# A minibinder for a Chloroflexota restriction endonuclease domain

The site on this restriction endonuclease domain-containing protein from Chloroflexota mixes aromatic and aliphatic side chains with polar groups and acidic loops. A binder must cover the oily surface without leaving buried charges or hydrogen-bonding groups unpaired.

Target sequence: MVREIVDERQLSGAMSRPSAKVYEDAHLQAVRNIAEQLFPFPTPDYPHFRTFVNEPETEQKIYTNYGRELEPDIVVLQWPEKLPVMLAEVVTPDMLTDDNAENVWAIEARLEGVQFFLYVPAGHAAQAKRLLKKAKIKDVAVRTWRNITGLKTIDINPLR

Starting binder, 63 residues in three helices: SYEDIFEGENGREKLIVLLDEVFAAAKRLRKKIEKKGGRMTKADRAEKAQLNRDTKTIIALLL

This is the structural model for those sequences.
């Protein structure tokens, strides 16, 4: 991530934090790339999966068994039953907060029969692990992402 | 284990087939519970929990 850079502006004496707009643009691009590359369903291998992407506009909400509405970045349904089977949240550095872990990710990770993926920026896996542990989130596939040149996978919570 | 299968010969293809079998079993269980008006026995709850774990494990390995 750091190596890919508009680095000279970042070195101009005082480092500027990215604006909300920069994070929003990065998030949208990451969601699109991850959905297209990793969740391009249906495919011949997975003909009963259907992918929906909730960026930039909501395509598919999902609901807990007690009626709470959720809009994960990426939703995969088993088709034609329309049952959620996996979801993914794509995180930019500004989203690595206890609030998101406790109030969004923990709820998503508890969805019965649904595999939760958390895509965190490269270099932030340790921070993500700390947030997940503090929120007592045990059932999550953590992956890393970096700009459009590549994706890395880290499995913090292997299923055994 | 699913991990052992995945790492073995034709592991990805085998897990895709197993995932289809897990989905078929889940569908049969859902229909069985529907016929009982939604009531689940202790065995039904255990089977549902195992099918959910199987689904999550297989998906995490494949994706």
């Amino acid at each position: 991530m750091v190596r890919e850079i508009v680095d000279e502006r970042q070195l101009s004496g005082a480092m500027s934090r990215p604006s909300a707009k920069v994070y929003e643009d990065a998030h949208l691009q990451a969601v699109r790339n991850i959905a297209e590359q990793l969740f391009p369903f249906p495919t011949p291998d997975y003909p009963h999966f259907r992918t929906f992407v909730n960026e930039p506009e909501t395509e598919q909400k999902i609901y807990t068994n007690y009626g709470r509405e959720l809009e994960p970045d990426i939703v995969v349904l088993q088709w034609p039953e329309k049952l959620p089977v996996m979801l993914a949240e794509v995180v930019t550095p500004d989203m690595l907060t206890d609030d998101n872990a406790e109030n969004v990710w923990a709820i998503e990770a508890r969805l019965e029969g649904v595999q939760f993926f958390l895509y965190v920026p490269a270099g932030h896996a340790a921070q993500a692990k700390r947030l997940l542990k503090k929120a007592k989130i045990k059932d999550v596939a953590v992956r890393t992402w970096r700009n459009i040149t590549g994706l890395k996978t880290i499995d913090i919570n292997p299923l055994r | 284990s699913y991990e052992d299968i995945f790492e073995g010969e034709n592991g990805r293809e085998k897990l895709i087939v197993l995932l289809d079998e897990v989905f078929a079993a889940a569908k049969r269980l859902r229909k069985k519970i529907e016929k009982k008006g939604g009531r689940m026995t202790k065995a039904d709850r255990a089977e549902k929990a195992q099918l959910n774990r199987d689904t999550k494990t297989i998906i995490a390995l494949l994706l």

All structures and binding effects here are computed predictions, plausible but unmeasured. Each variant is made from the working design, meaning the best one so far.

## Helices 2 and 3 against the target's strands

E3L/I16N/I59G changes three binder residues: E3 has no lasting target contact, I16 rests on target D45 and Y46, and I59 covers target M86, Q115 and F117. With the starting design as the baseline, the variant lowers predicted affinity. No reliable bound pose emerges. Losing hydrophobic surface on both helices is a plausible cause, though the mutations cannot be separated.

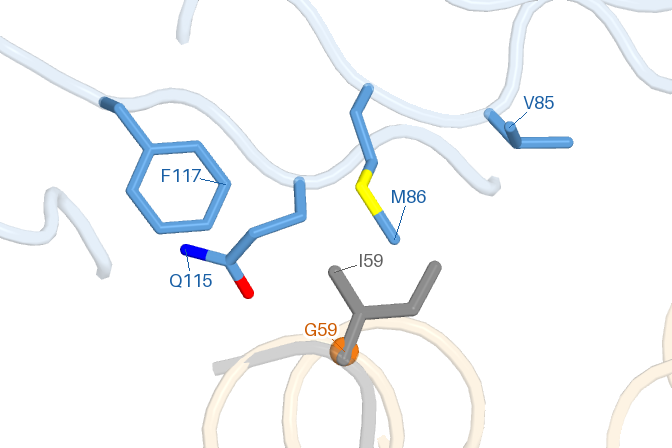
I59G beside target M86, Q115 and F117, with the old side chain gray, the new residue orange and target residues blue. In every panel, a dashed line is a polar contact in that particular model; a bond that most other predictions lack is treated as absent in the text.

R30F replaces a helix 2 arginine that lies against target L83. The modelled binder underperforms the working design. Its placement is uncertain, but the nearby target E81 may favor a flexible cation over a ring.

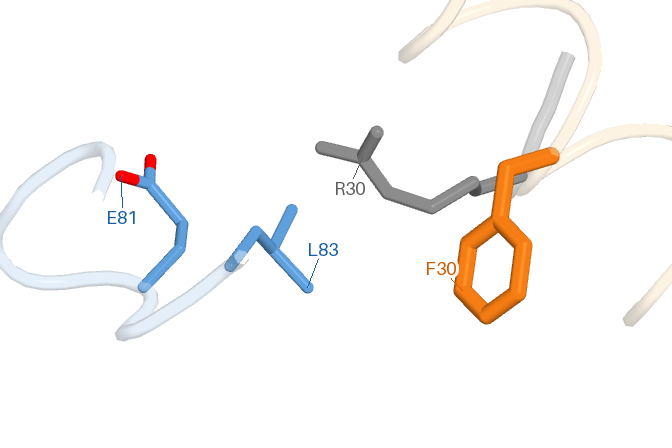
R30F beside target E81 and L83.

T55K alters a helix 3 threonine that grazes target G113. Predicted binding comes out much stronger than for the working design, and T55K is carried forward. K55 has no steady partner in this model, so the contacts do not explain the gain. Longer-range attraction to the acidic loops is one possibility.

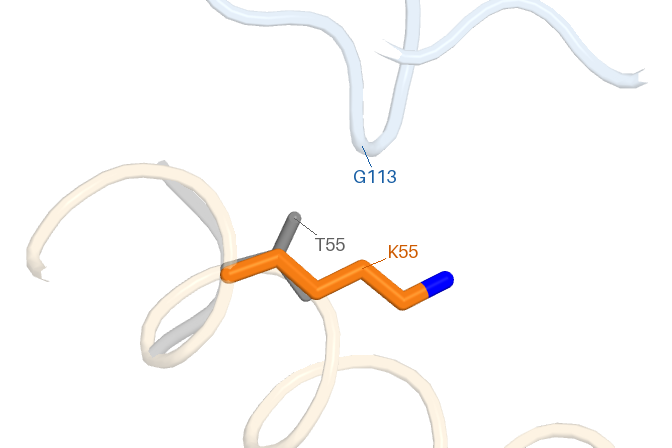
T55K beside target G113.

In F6N/L19E/K56R, the original F6 brushes target R160, L19 sits on target F49, and K56 lies along target G113, V114 and Q115 while pairing with D139. This combination greatly weakens predicted affinity, and its pose is unresolved. Placing a carboxylate against F49 could be costly, although either other mutation may contribute.

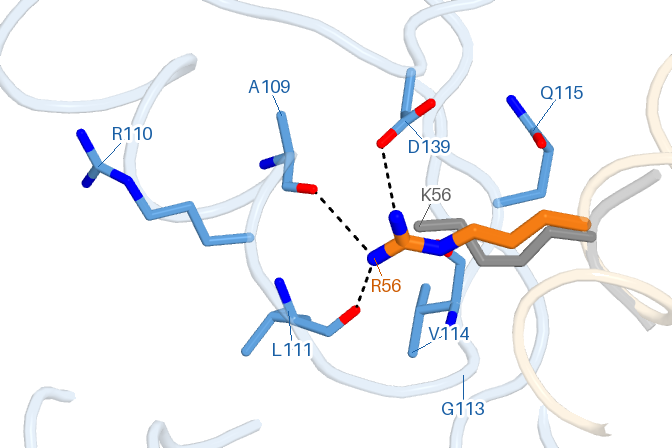
K56R among target G113, V114, Q115 and D139.

## The E112 loop and the F49 patch

K48R changes a helix 3 lysine that only skims target E112 in the working design. The variant is predicted to be on par with that design, so K48 stays. R48 forms a salt bridge with E112, but the pairing may do little more than repay the cost of displacing water.

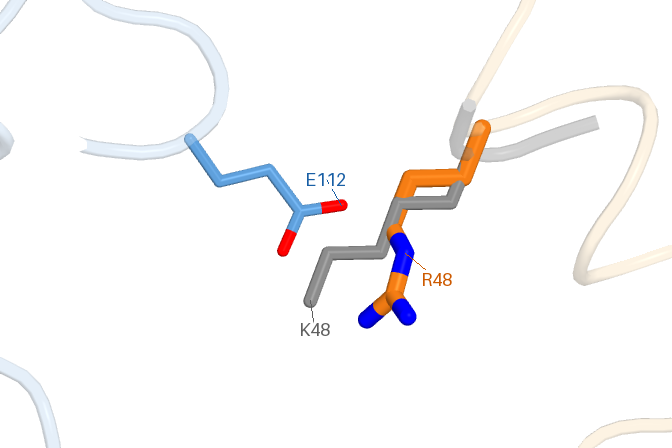
K48R beside target E112.

F23M replaces a helix 2 ring resting on target F49, Q78 and V85. Relative to the working design, it raises computed affinity and is kept. M23 retains F49 and Q78, while binder K27 gains a salt bridge with target E81 and binder K55 settles against target G113, hydrogen-bonding to its backbone. The flexible methionine may let both helices seat better.

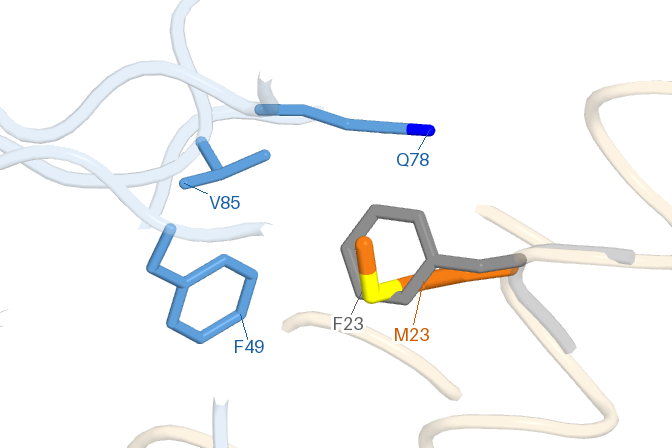
F23M against target F49, Q78 and V85.

## The G113 to Q115 segment and its flanks

K56W replaces the lysine that runs along target G113, V114 and Q115 to reach D139. In the prediction, the binder falls far short of the working design, with no dependable pose. This single mutation suggests that lysine's slender shape, its charge or both matter here, since a bulky, neutral indole offers neither.

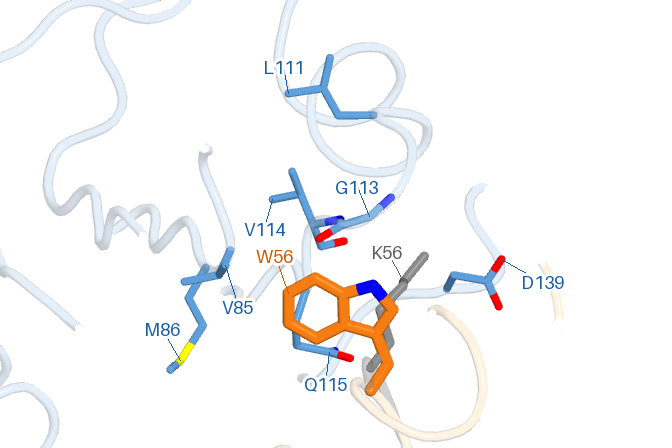
K56W among target G113, V114, Q115 and D139.

E3V/K56M/A60N changes that same lysine, the noncontacting E3, and A60, whose backbone hydrogen-bonds to target R143. Modelled binding comes out weaker than for the working design. V3 remains free, and M56 keeps target G113 and V114 but loses Q115 and D139. N60 trades the hydrogen bond for glancing contacts with target Q115, A141, R143 and P158, while binder L63 leaves target F117. Methionine seems to mimic only lysine's hydrocarbon stem, and the binder's C-terminus may also sit less well.

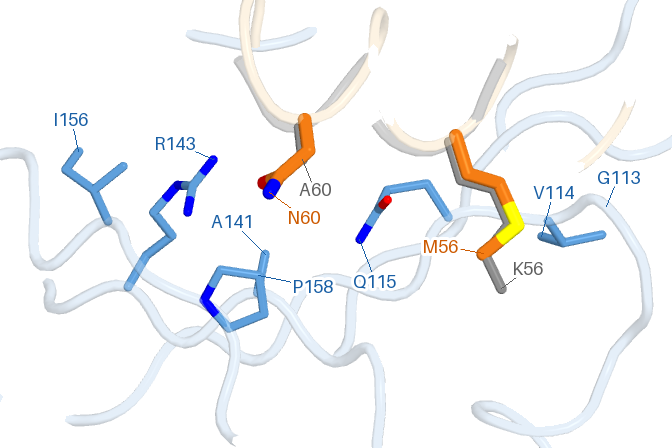
K56M and A60N near target G113, V114, Q115 and R143.

E3W/R30Y/K48N alters the free E3, R30 on target L83, and K48, which now forms a salt bridge with target E112. Together these sharply weaken predicted affinity. W3 merely brushes target R160, Y30 finds no stable partner, and N48 hardly reaches E112. Removing positive charges near acidic loops may account for the drop.

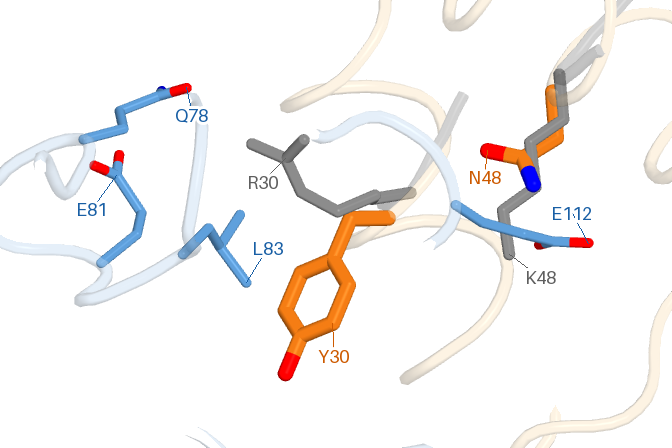
R30Y and K48N with target Q78, E81, L83 and E112.

R12V/R30H/K56Y replaces R12, which grazes target Y46, along with R30 on target L83 and K56, the partner of target D139. The result is expected to be a much poorer binder than the working design. It cannot be placed reliably. An aromatic residue at 56 echoes K56W, but the lost arginines could matter too.

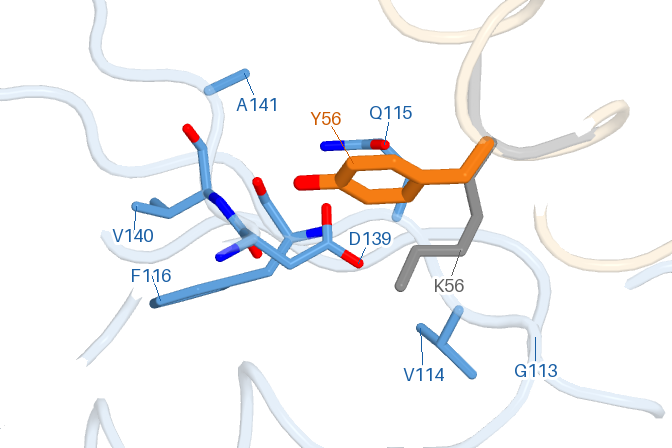
K56Y overlaid on the working design's pose, near target G113, Q115 and D139.

## The aromatic patch and the binder's C-terminus

In E7T/L19R/K55A, the original E7 has no steady contact, L19 lies on target Y46 and F49, and K55 hydrogen-bonds to the target's G113 backbone. Against the working design, the variant lowers predicted affinity greatly. No trustworthy pose is available. As with L19E, a charge may suit the aromatic patch poorly, and the variant also removes the previously beneficial K55.

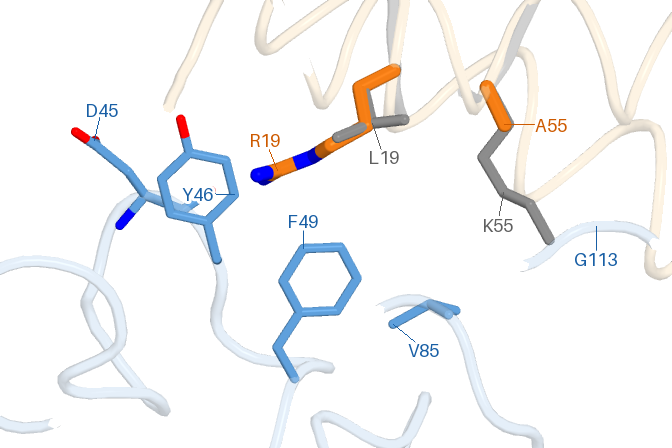
L19R and K55A overlaid on the working design's pose, near target Y46, F49 and G113.

A26L/K42E/L63I changes two residues without steady contacts and the terminal leucine, which touches target F41, M86 and F117. The modelled binder outperforms the working design, and all three mutations are carried forward. L26 and E42 stay off the target. I63 keeps the leucine's partners, adds target F39 and Y46, and makes a backbone hydrogen bond to target R143. A better terminal fit is plausible, though no variant isolates it.

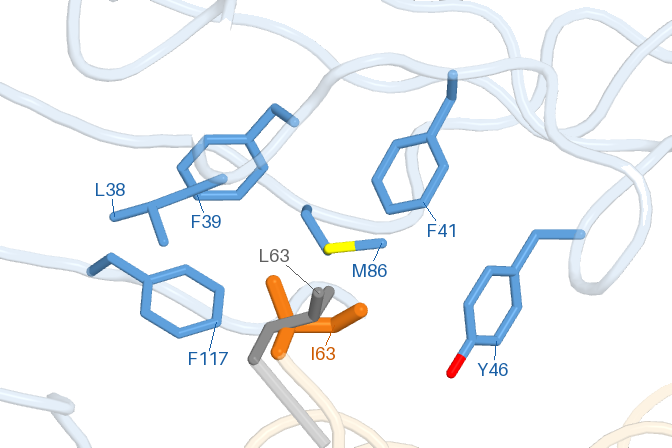
L63I among target F39, F41, Y46, M86 and F117.

M23T/K56I/A60M affects M23 on target F49 and Q78, K56 with its bridge to target D139, and A60 with its backbone bond to target R143. Computed binding comes out far weaker than for the working design. The new contacts are uncertain, but shorter reach at 23, lost charge at 56 and added bulk at 60 could each contribute.

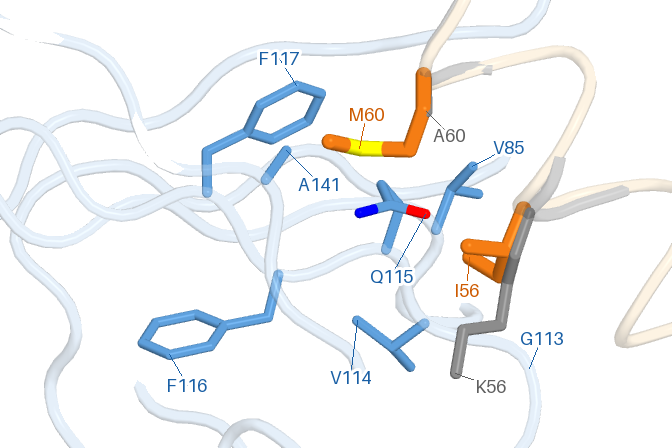
K56I and A60M overlaid on the working design's pose, near target V114, Q115, F117 and A141.

## The strand surface around M86 and F117

K27R/K48H/I59V changes the lysines paired with target E81 and E112, plus I59 on target M86, Q115 and F117. The set weakens predicted affinity substantially. R27 preserves its salt bridge, but H48 only skims E112 and V59 loses F117. Binder N52 gains contact with E112, while binder A60 and I63 lose their backbone bonds to target R143. Reduced packing and a lost charge pair may together loosen helix 3.

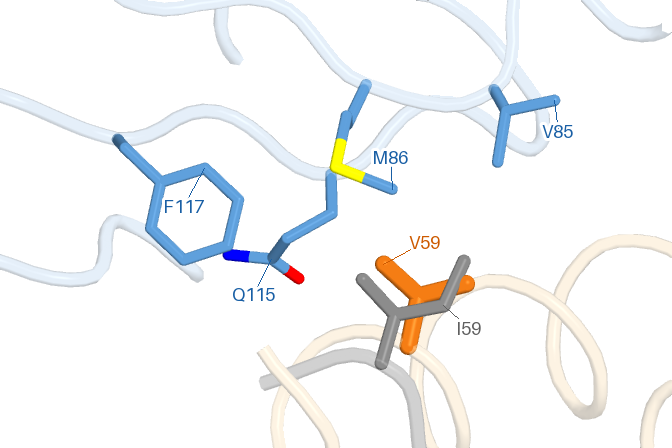
I59V beside target V85, M86, Q115 and F117.

K56A/I59V/L62V shortens three helix 3 residues: K56 by target D139, I59 on the target's strands, and L62 on target Y46. The prediction is for a far poorer binder than the working design. No convincing pose results, perhaps because one helix gives up both a salt bridge and hydrophobic bulk.

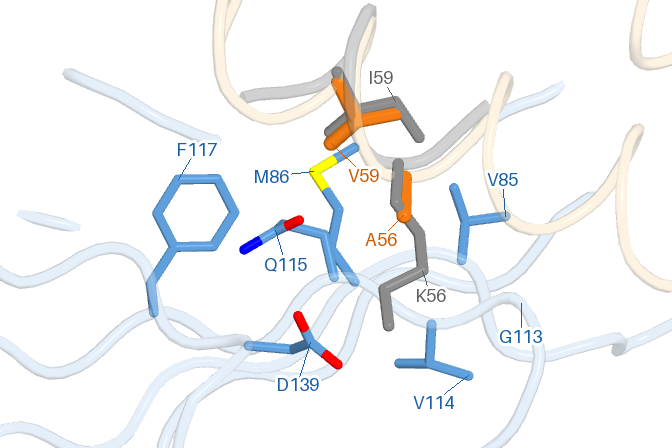
I59V and K56A near target M86, Q115, F117 and D139.

I16F/R30E/I59L replaces I16 on target D45 and Y46, I59 on the strands, and R30, now lightly touching target Q78, E81 and L83. Compared with the working design, it lowers expected affinity. F16 keeps only Y46, E30 has no steady partner, and L59 exchanges target F117 for F49. Binder D20 gains target Y46, but binder L62 and I63 lose it, and I63 loses its bond to target R143. Side-chain shape may matter even where hydrophobicity is preserved, although the charge reversal near E81 could also be responsible.

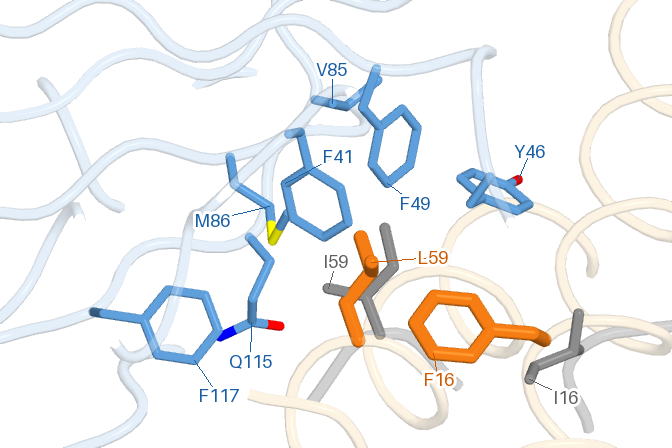
I59L and I16F near target Y46, F49, M86 and F117.

## What the target favors

The best design carries F23M/A26L/K42E/T55K/L63I. Its interface is confidently modelled, and it is predicted to bind far better than the starting design.

Its sequence: SYEDIFEGENGREKLIVLLDEVMAALKRLRKKIEKKGGRMTEADRAEKAQLNRDKKTIIALLI

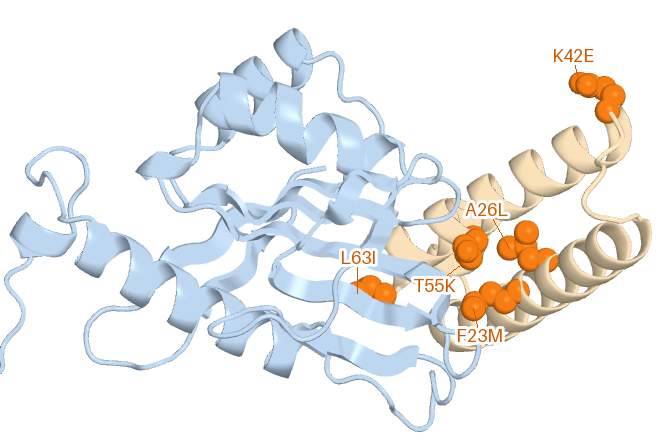
The whole final complex, with the target pale blue, the binder pale orange and side chains that differ from the start as orange spheres.

The predictions favor a binder with a hydrophobic center and a positive edge. On binder helix 2, I16, L19 and M23 cover target Y46 and F49, with methionine preferred over phenylalanine at 23. Binder I59, L62 and I63 extend this aliphatic surface across target F39, F41, Y46, M86 and F117, while the backbones of the small A60 and terminal I63 engage target R143.

At the edge, the models favor lysine at binder 55, beside target G113, and at 56, paired with target D139. Single mutations support both choices. Binder K27 and K48 meet target E81 and E112, and arginine serves about equally at 48.

The predictions disfavor tryptophan at binder 56 and phenylalanine at 30. Less directly, the combined mutations argue against other replacements of K56, charge at 19, loss of charge at 48, larger residues at 60, and shortening or reshaping I59.